Mutations in a minibinder against a Sorangium cellulosum protein

The target is the Immunity protein 30 domain-containing protein of Sorangium cellulosum.

Target sequence: MLTQTDSIVELVRSALSRPSDRALAVDVFRCLSEEDQKKLFPDLLALSCYAHGLSGEAIQLLMLLPRDWVTQNIEAHAENILRDATYEEYRMLIQVYAQLSPALARKLAERAVQSNDDDIKEAGEDYLAQGAGGVVGTS

Starting binder sequence: MDLEGLSDEEIAQLIDEVIRLTETATTEEEVQETFRKARELERFYESIKGSRRLQRLRPFFRRLRRARIPFYLRYWRYLPY

Folding the sequences together gives this model.
Amino acid sequence: MLTQTDSIVELVRSALSRPSDRALAVDVFRCLSEEDQKKLFPDLLALSCYAHGLSGEAIQLLMLLPRDWVTQNIEAHAENILRDATYEEYRMLIQVYAQLSPALARKLAERAVQSNDDDIKEAGEDYLAQGAGGVVGTS
Amino acid sequence: MDLEGLSDEEIAQLIDEVIRLTETATTEEEVQETFRKARELERFYESIKGSRRLQRLRPFFRRLRRARIPFYLRYWRYLPY
């Protein structure tokens, strides 16, 4: 009898932490059950926050999960990232949130504007200035 | 390249050049060169963080970052690591 679910998830998690193994880990992720994919959501979210070789793919994989589940869970998991984030994590996460809903992205951008770090503040201001909240309501 | 020896105007011109590269680069070599130059400029930013010199250069680095992040997301597979 094989208990592969925990073993496979841990293997994928470990492989995601090594640059040489990440592309293979992404391929294996696509074959996992939805339940196991959800266990790796925090790892994919962390990968999506850096401008490195897999950030675009990590974002695409996050979006394969049920949208309602991602929308309900992303803020709680992002707290672990935002706690010591730089402007780069904020700029990347705002883009991830925008793919889910403009309201989530606006909320994160407004949080960024409250930061004591000028670079983080600018990340939020740049998003809000693009008219994400709309202008006078015309279309 | 020794960016410490350049004037603020010269640094701003390099930033503008890198921004133009994010708009025009299409080959792997061009993309990798753009990443390298952008990284060099961000290292320079960190070396002057907290200084009065940064206050003059801040608007240029803001524009660089607005261009660099979407460029990274478009060409991530060309990153050297």

Every structure and effect on binding described here comes from computation, not experiment.

The first design mutates binder leucine 54 to arginine and arginine 66 to phenylalanine, which is predicted to destabilize the complex greatly. Leu54 has no steady partner, while Arg66 lies against target Asp126. A phenyl ring probably suits that acidic neighbor poorly, but the variant cannot be placed reliably, so its contacts are unknown. The starting binder remains the running best.

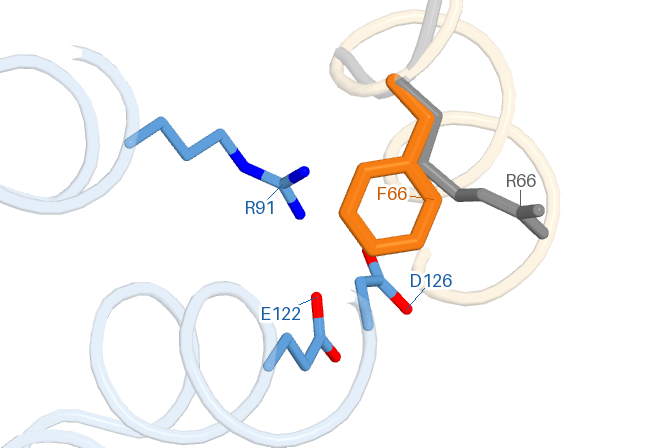
Arginine 66 to phenylalanine, overlaid on the earlier pose near target Arg91, Glu122 and Asp126, with the old side chain gray, the new one orange and target residues blue. Each close-up shows one of several predicted models, with close polar atoms joined by dashes; some don't hold up in repeat predictions, and the text doesn't count them.

Once tyrosine 45 is changed to asparagine and arginine 77 to tryptophan, the binder is expected to grip far more loosely than the running best. Tyr45 rests against target Asp119 and hydrogen bonds to it, whereas Arg77 has no lasting contact. Asparagine may be too short to keep that bond, though no dependable pose confirms this.

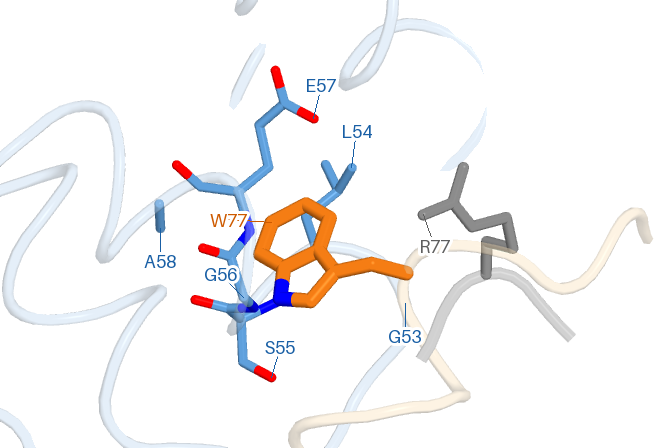
Arginine 77 to tryptophan, overlaid on the earlier pose beside target Gly53 through Ala58.

Mutating tyrosine 72 to phenylalanine and arginine 77 to tyrosine is computed to be highly detrimental. Binder Tyr72 sits against target Ala51, and phenylalanine keeps its ring but removes its hydroxyl. With the new arrangement uncertain, the contacts do not reveal which mutation is responsible.

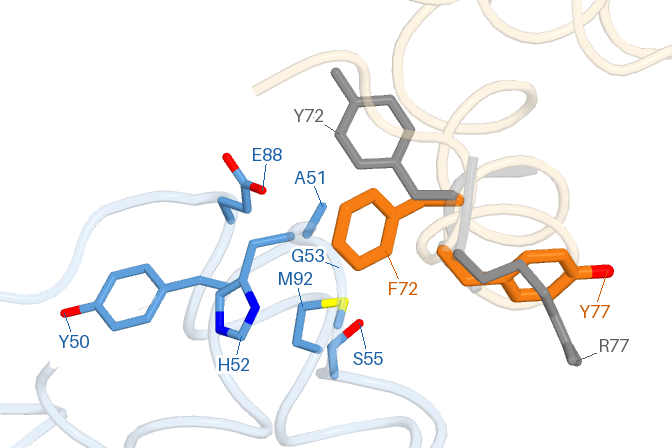
Tyrosine 72 to phenylalanine and arginine 77 to tyrosine, overlaid on the earlier pose near target Ala51, His52 and Met92.

Modeling suggests that tyrosine 45 to phenylalanine with lysine 49 to arginine loosens binding. Both original residues engage target Asp119, Tyr45 by a hydrogen bond and Lys49 by a salt bridge. Arginine preserves the charge, but phenylalanine cannot donate a hydrogen bond, a plausible cost in a variant whose pose is unresolved.

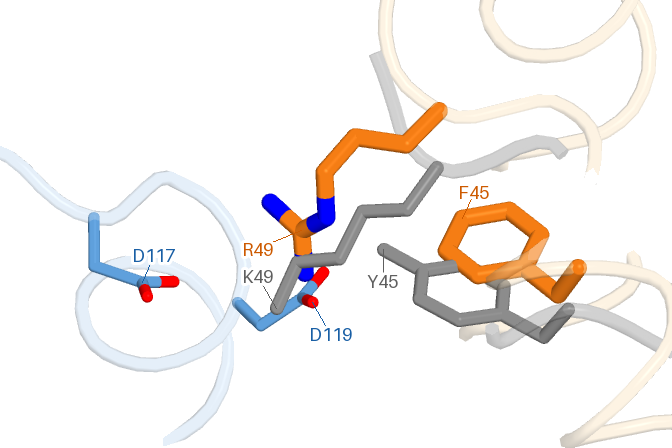
Lysine 49 to arginine and tyrosine 45 to phenylalanine, with target Asp117 and Asp119.

The binder with lysine 49 to asparagine and arginine 65 to phenylalanine is predicted to fall far short of the running best. Lys49 and Arg65 both form salt bridges to target Asp119, and Arg65 also leans on target Tyr87. No reliable pose emerges, perhaps because neither neutral replacement can offset the aspartate's charge.

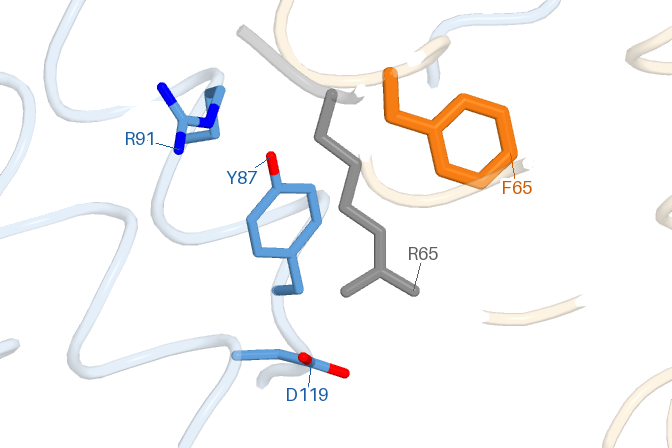
Arginine 65 to phenylalanine, with target Tyr87, Arg91 and Asp119.

Together, tyrosine 45 to tryptophan, arginine 66 to threonine, proline 70 to glutamate and leucine 73 to phenylalanine greatly stabilize the modeled complex. Trp45 keeps the hydrogen bond to target Asp119. Thr66 hydrogen bonds to target Arg91 and Asp126, where arginine only rested on the aspartate. Phe73 retains leucine's contacts with target Met92 and Gln95 and also reaches Ile59, suggesting better filling of this largely nonpolar patch.

Binder position 70 has no steady contact before or after, although removing proline may regularize the third helix. Elsewhere, binder Tyr72 gains a hydrogen bond to the backbone of target Gly56, and binder Lys49 loses its salt bridge. No mutation can be credited alone, and all four pass into the new running best.

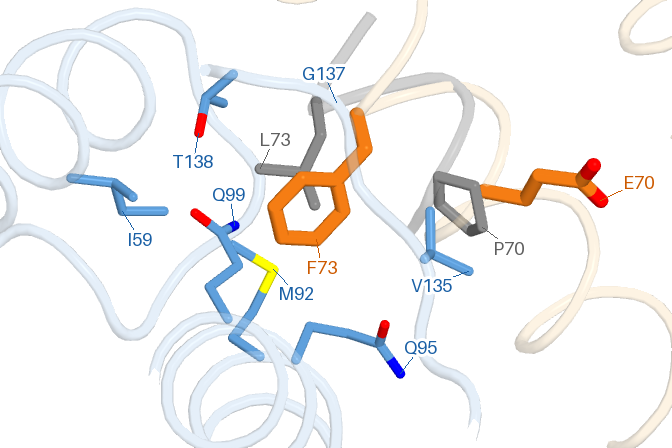
Leucine 73 to phenylalanine and proline 70 to glutamate, with target Ile59, Met92 and Gln95.

With arginine 39 changed to asparagine, arginine 58 to aspartate, isoleucine 69 to phenylalanine and arginine 77 to lysine, the predicted grip is far looser. In the running best, Arg39 pairs with target Glu88, Arg58 pairs with target Asp119 and Glu122, Ile69 nestles against target Arg91 and Met92, and Arg77 grazes target Gln60. The variant's placement is uncertain, but repulsion at position 58 is a likely contributor.

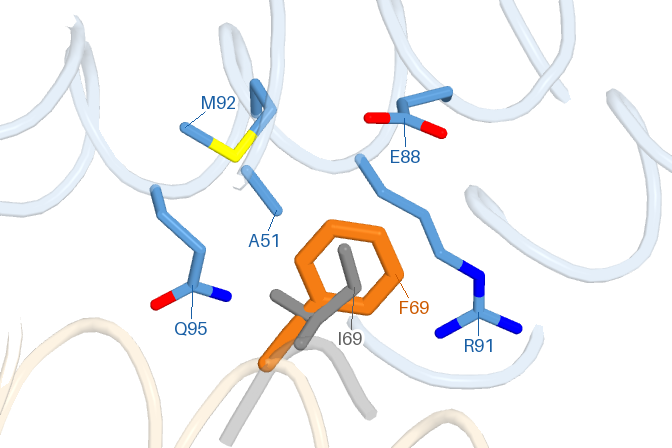
Isoleucine 69 to phenylalanine, with target Glu88, Arg91 and Met92.

For glutamate 33 to serine with glutamate 70 to glutamine, the computed verdict is beneficial. Neither glutamate has a steady partner, nor does Ser33, and Gln70 only brushes target Gln130. Binder Phe35, Tyr72 and Tyr81 gain contacts with target Ala51, Ser55 and Leu54, respectively, while binder Leu79 leaves target His52 and Gly53. The mutated sites explain little directly, though shedding negative charge may help against an acidic surface. Both mutations are kept.

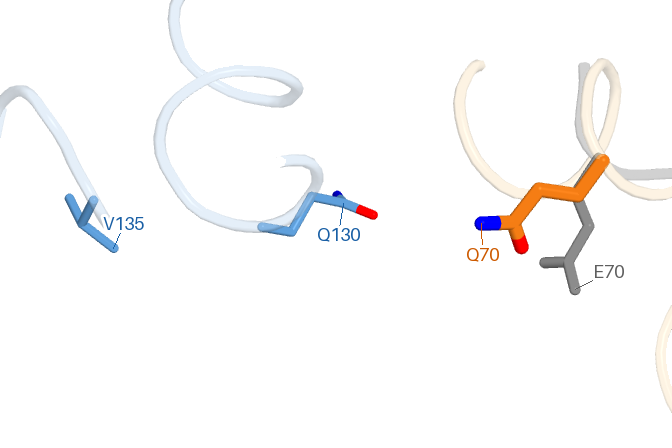
Glutamate 70 to glutamine, with target Gln130 and Val135.

The calculations suggest that leucine 54 to arginine with threonine 66 to phenylalanine loosens binding sharply. Leu54 has no regular contact to lose, but Thr66 hydrogen bonds to target Arg91, which phenylalanine's side chain cannot do. As in the first design, this pair yields no trustworthy pose, and its two effects cannot be separated.

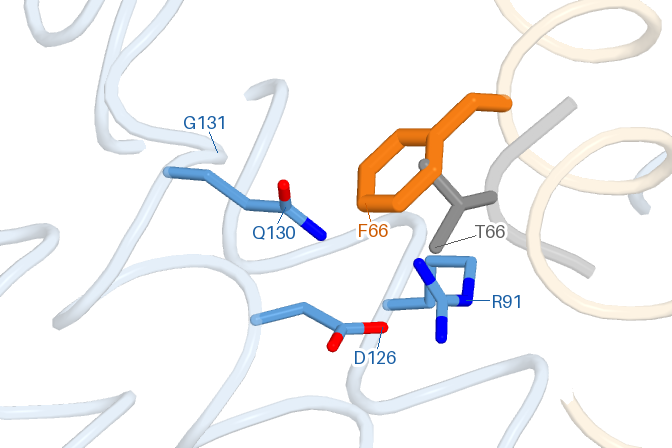
Threonine 66 to phenylalanine, with target Arg91, Asp126 and Gln130.

A binder carrying arginine 39 to aspartate and arginine 65 to methionine is expected to underperform the running best by a wide margin. Arg39 now touches target His52, while Arg65 lies along target Tyr87 and Arg91 and pairs with Asp119. Methionine offers length without charge, and aspartate adds an acid, so electrostatics may be the cause, although the new contacts are unknown.

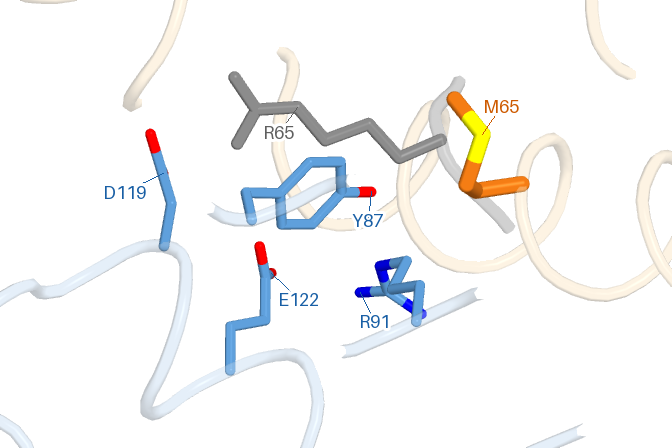
Arginine 65 to methionine, with target Tyr87, Arg91 and Asp119.

Changing phenylalanine 35 to serine, lysine 49 to aspartate, arginine 77 to isoleucine and tyrosine 81 to histidine is predicted to destabilize the complex severely. Phe35 covers target Ala51 and His52, and Tyr81 meets target Ala23 and Leu54. Lys49 and Arg77 only skim target Asp119 and Gln60, respectively. Without a settled pose, reduced aromatic packing and a new acid near Asp119 both remain possible causes.

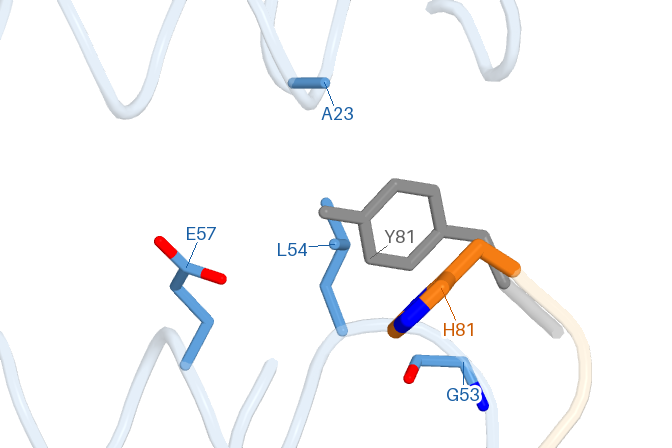
Tyrosine 81 to histidine, overlaid on the earlier pose near target Ala23, Gly53 and Leu54.

After mutation of arginine 20 to glutamate, tyrosine 72 to arginine, phenylalanine 73 to leucine and tryptophan 76 to arginine, the binder is expected to hold the target much more weakly. Arg20 has no steady partner. Tyr72, however, fits among target Ala51, His52, Ser55 and Met92 and hydrogen bonds to nearby backbone. Phe73 covers target Ile59, Met92 and Gln95, and Trp76 lies over target Gly56, Glu57 and Gln60. Removing these rings probably dismantles the packing here, and no reliable pose remains.

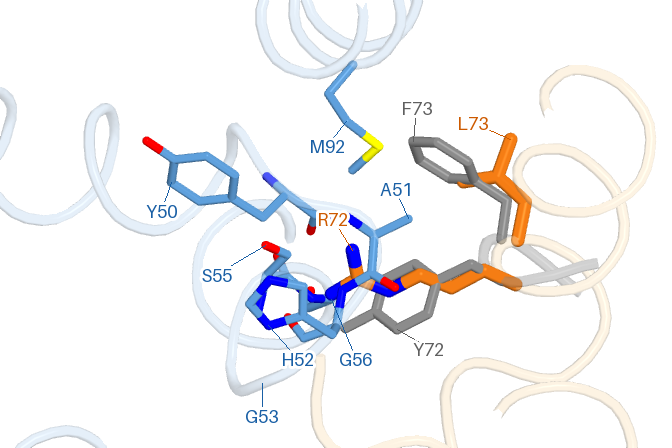
Tyrosine 72 to arginine and phenylalanine 73 to leucine, overlaid on the earlier pose near target Ala51, His52 and Met92.

The modeled complex suggests that tryptophan 45 to tyrosine with leucine 54 to arginine tightens binding. Either ring at position 45 now only grazes target Asp119, whereas Arg54 forms a salt bridge to it that leucine could not. That bridge plausibly helps, even though binder Glu46 comes close to the same acid and binder Tyr72 loses its packing against target Ser55. Both mutations join the running best. In hindsight, Phe66 is the likelier liability in the earlier Arg54 designs.

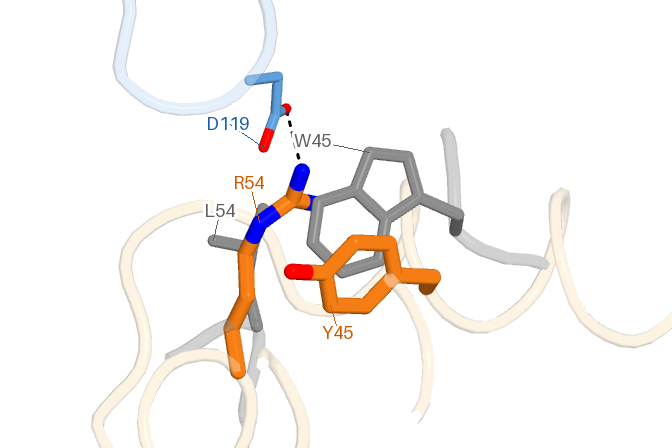
Tryptophan 45 to tyrosine and leucine 54 to arginine, with target Asp119.

The binder with arginine 58 to leucine and arginine 77 to glutamate is predicted to trail far behind the running best. Arg58 bridges target Asp119 and Glu122, while Arg77 scarcely reaches target Gln60. The variant has no dependable pose, but the loss of those salt bridges is the simplest interpretation.

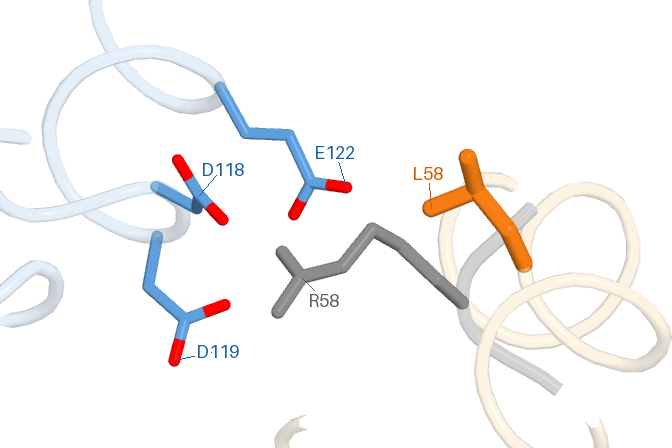
Arginine 58 to leucine, with target Asp118, Asp119 and Glu122.

Arginine 58 to proline with arginine 68 to threonine strongly destabilizes the computed complex. Pro58 gives up the bridges to target Asp119 and Glu122 and may distort its helix. Arg68 bonds to target Tyr87 and Glu88, whereas Thr68 merely brushes target Arg91. Binder Thr66 also loses its hydrogen bonds. New salt bridges from binder Arg39 to target Glu88, and from binder Lys49 to target Asp117 and Asp119, apparently cannot compensate.

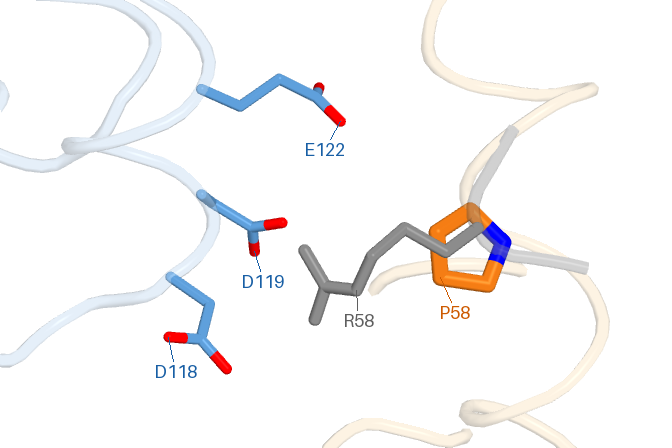
Arginine 58 to proline, with target Asp118, Asp119 and Glu122.

Once arginine 68 is changed to tyrosine and glutamine 70 to phenylalanine, the predicted grip is looser than that of the running best. Tyr68 trades the bonds to target Tyr87 and Glu88 for packing and a backbone hydrogen bond at target Ala51. Phe70, like glutamine, hardly meets target Gln130. Binder Ile69 and Leu79 gain packing, but binder Glu42 and Thr66 lose hydrogen bonds to target Tyr87 and Arg91, respectively. The polar network seems worth more than the added packing.

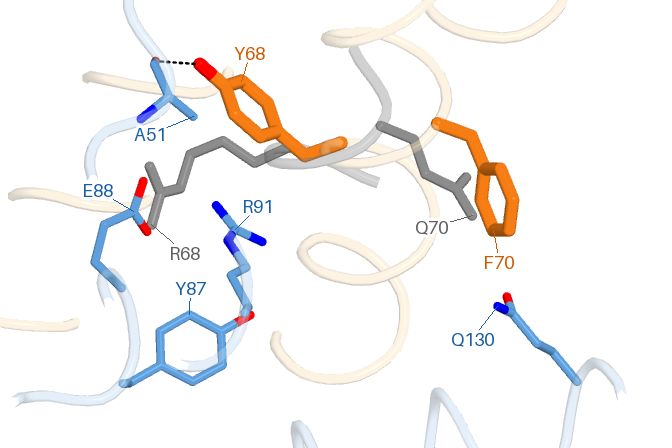
Arginine 68 to tyrosine and glutamine 70 to phenylalanine, with target Ala51, Tyr87, Glu88 and Gln130.

Arginine 54 to glutamate with arginine 58 to alanine is computed to be very detrimental. Both arginines pair with target Asp119, and Arg58 also with target Glu122. Reversing one charge and deleting the other probably turns attraction into repulsion, though the resulting arrangement is uncertain.

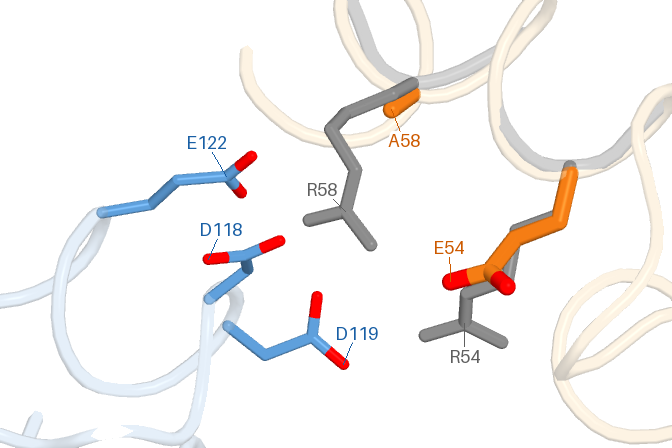
Arginine 58 to alanine and arginine 54 to glutamate, overlaid on the earlier pose near target Asp118, Asp119 and Glu122.

Modeling indicates that arginine 54 to glutamate with threonine 66 to tyrosine greatly loosens binding. Glutamate cannot keep the salt bridge to target Asp119, and tyrosine may be too bulky where Thr66 hydrogen bonds to target Arg91 and Asp126. No reliable pose tests this idea, but it fits both Phe66 designs.

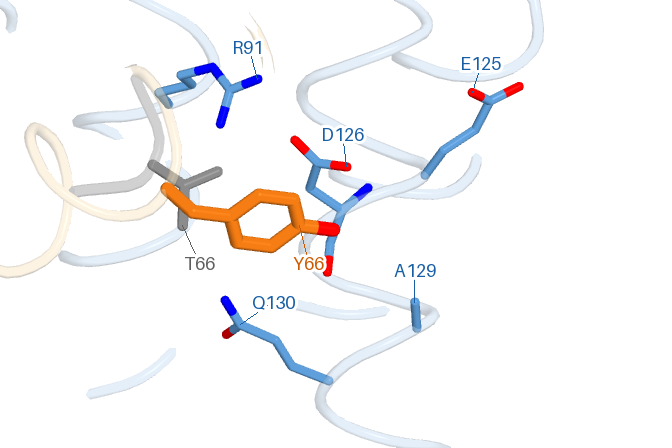
Threonine 66 to tyrosine, overlaid on the earlier pose near target Arg91, Glu125 and Asp126.

The best design overall is the one that restores Tyr45 and introduces Arg54. It differs from the start by glutamate 33 to serine, leucine 54 to arginine, arginine 66 to threonine, proline 70 to glutamine and leucine 73 to phenylalanine. It is predicted to bind far better than the start, and its interface is modeled with confidence.

Final binder sequence: MDLEGLSDEEIAQLIDEVIRLTETATTEEEVQSTFRKARELERFYESIKGSRRRQRLRPFFRRLRTARIQFYFRYWRYLPY

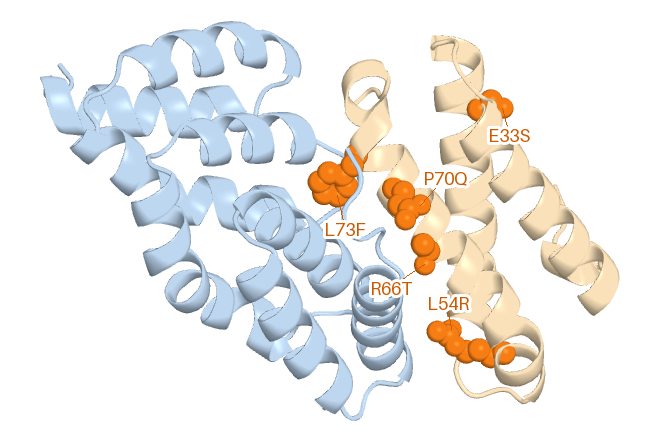
The whole final complex, with the target pale blue, the binder pale orange and side chains that differ from the start as orange spheres.

The predictions favor a binder whose third helix presents positive charge followed by nonpolar and aromatic side chains. Arginines at 54, 58, 62 and 65 meet the target's acidic Asp119, Glu122, Glu125 and Asp126. Binder Arg68 pairs with target Glu88 and joins binder Glu42 in hydrogen bonding to target Tyr87, while a small polar threonine at 66 links target Arg91 and Asp126. Farther along, binder Ile69 and Phe73 cover the patch around target Met92, binder Tyr72 supplies both a ring and hydrogen bonds near target Ala51 through Gly56, and binder Trp76 and Tyr81 extend the packing.

The predictions disfavor losing the arginines at 58, 65 or 68, placing acids opposite target Asp119, putting a large ring at 66, and stripping the aromatics from 72, 73 and 76. Because every design combines mutations, each preference is an inference rather than the isolated effect of one side chain.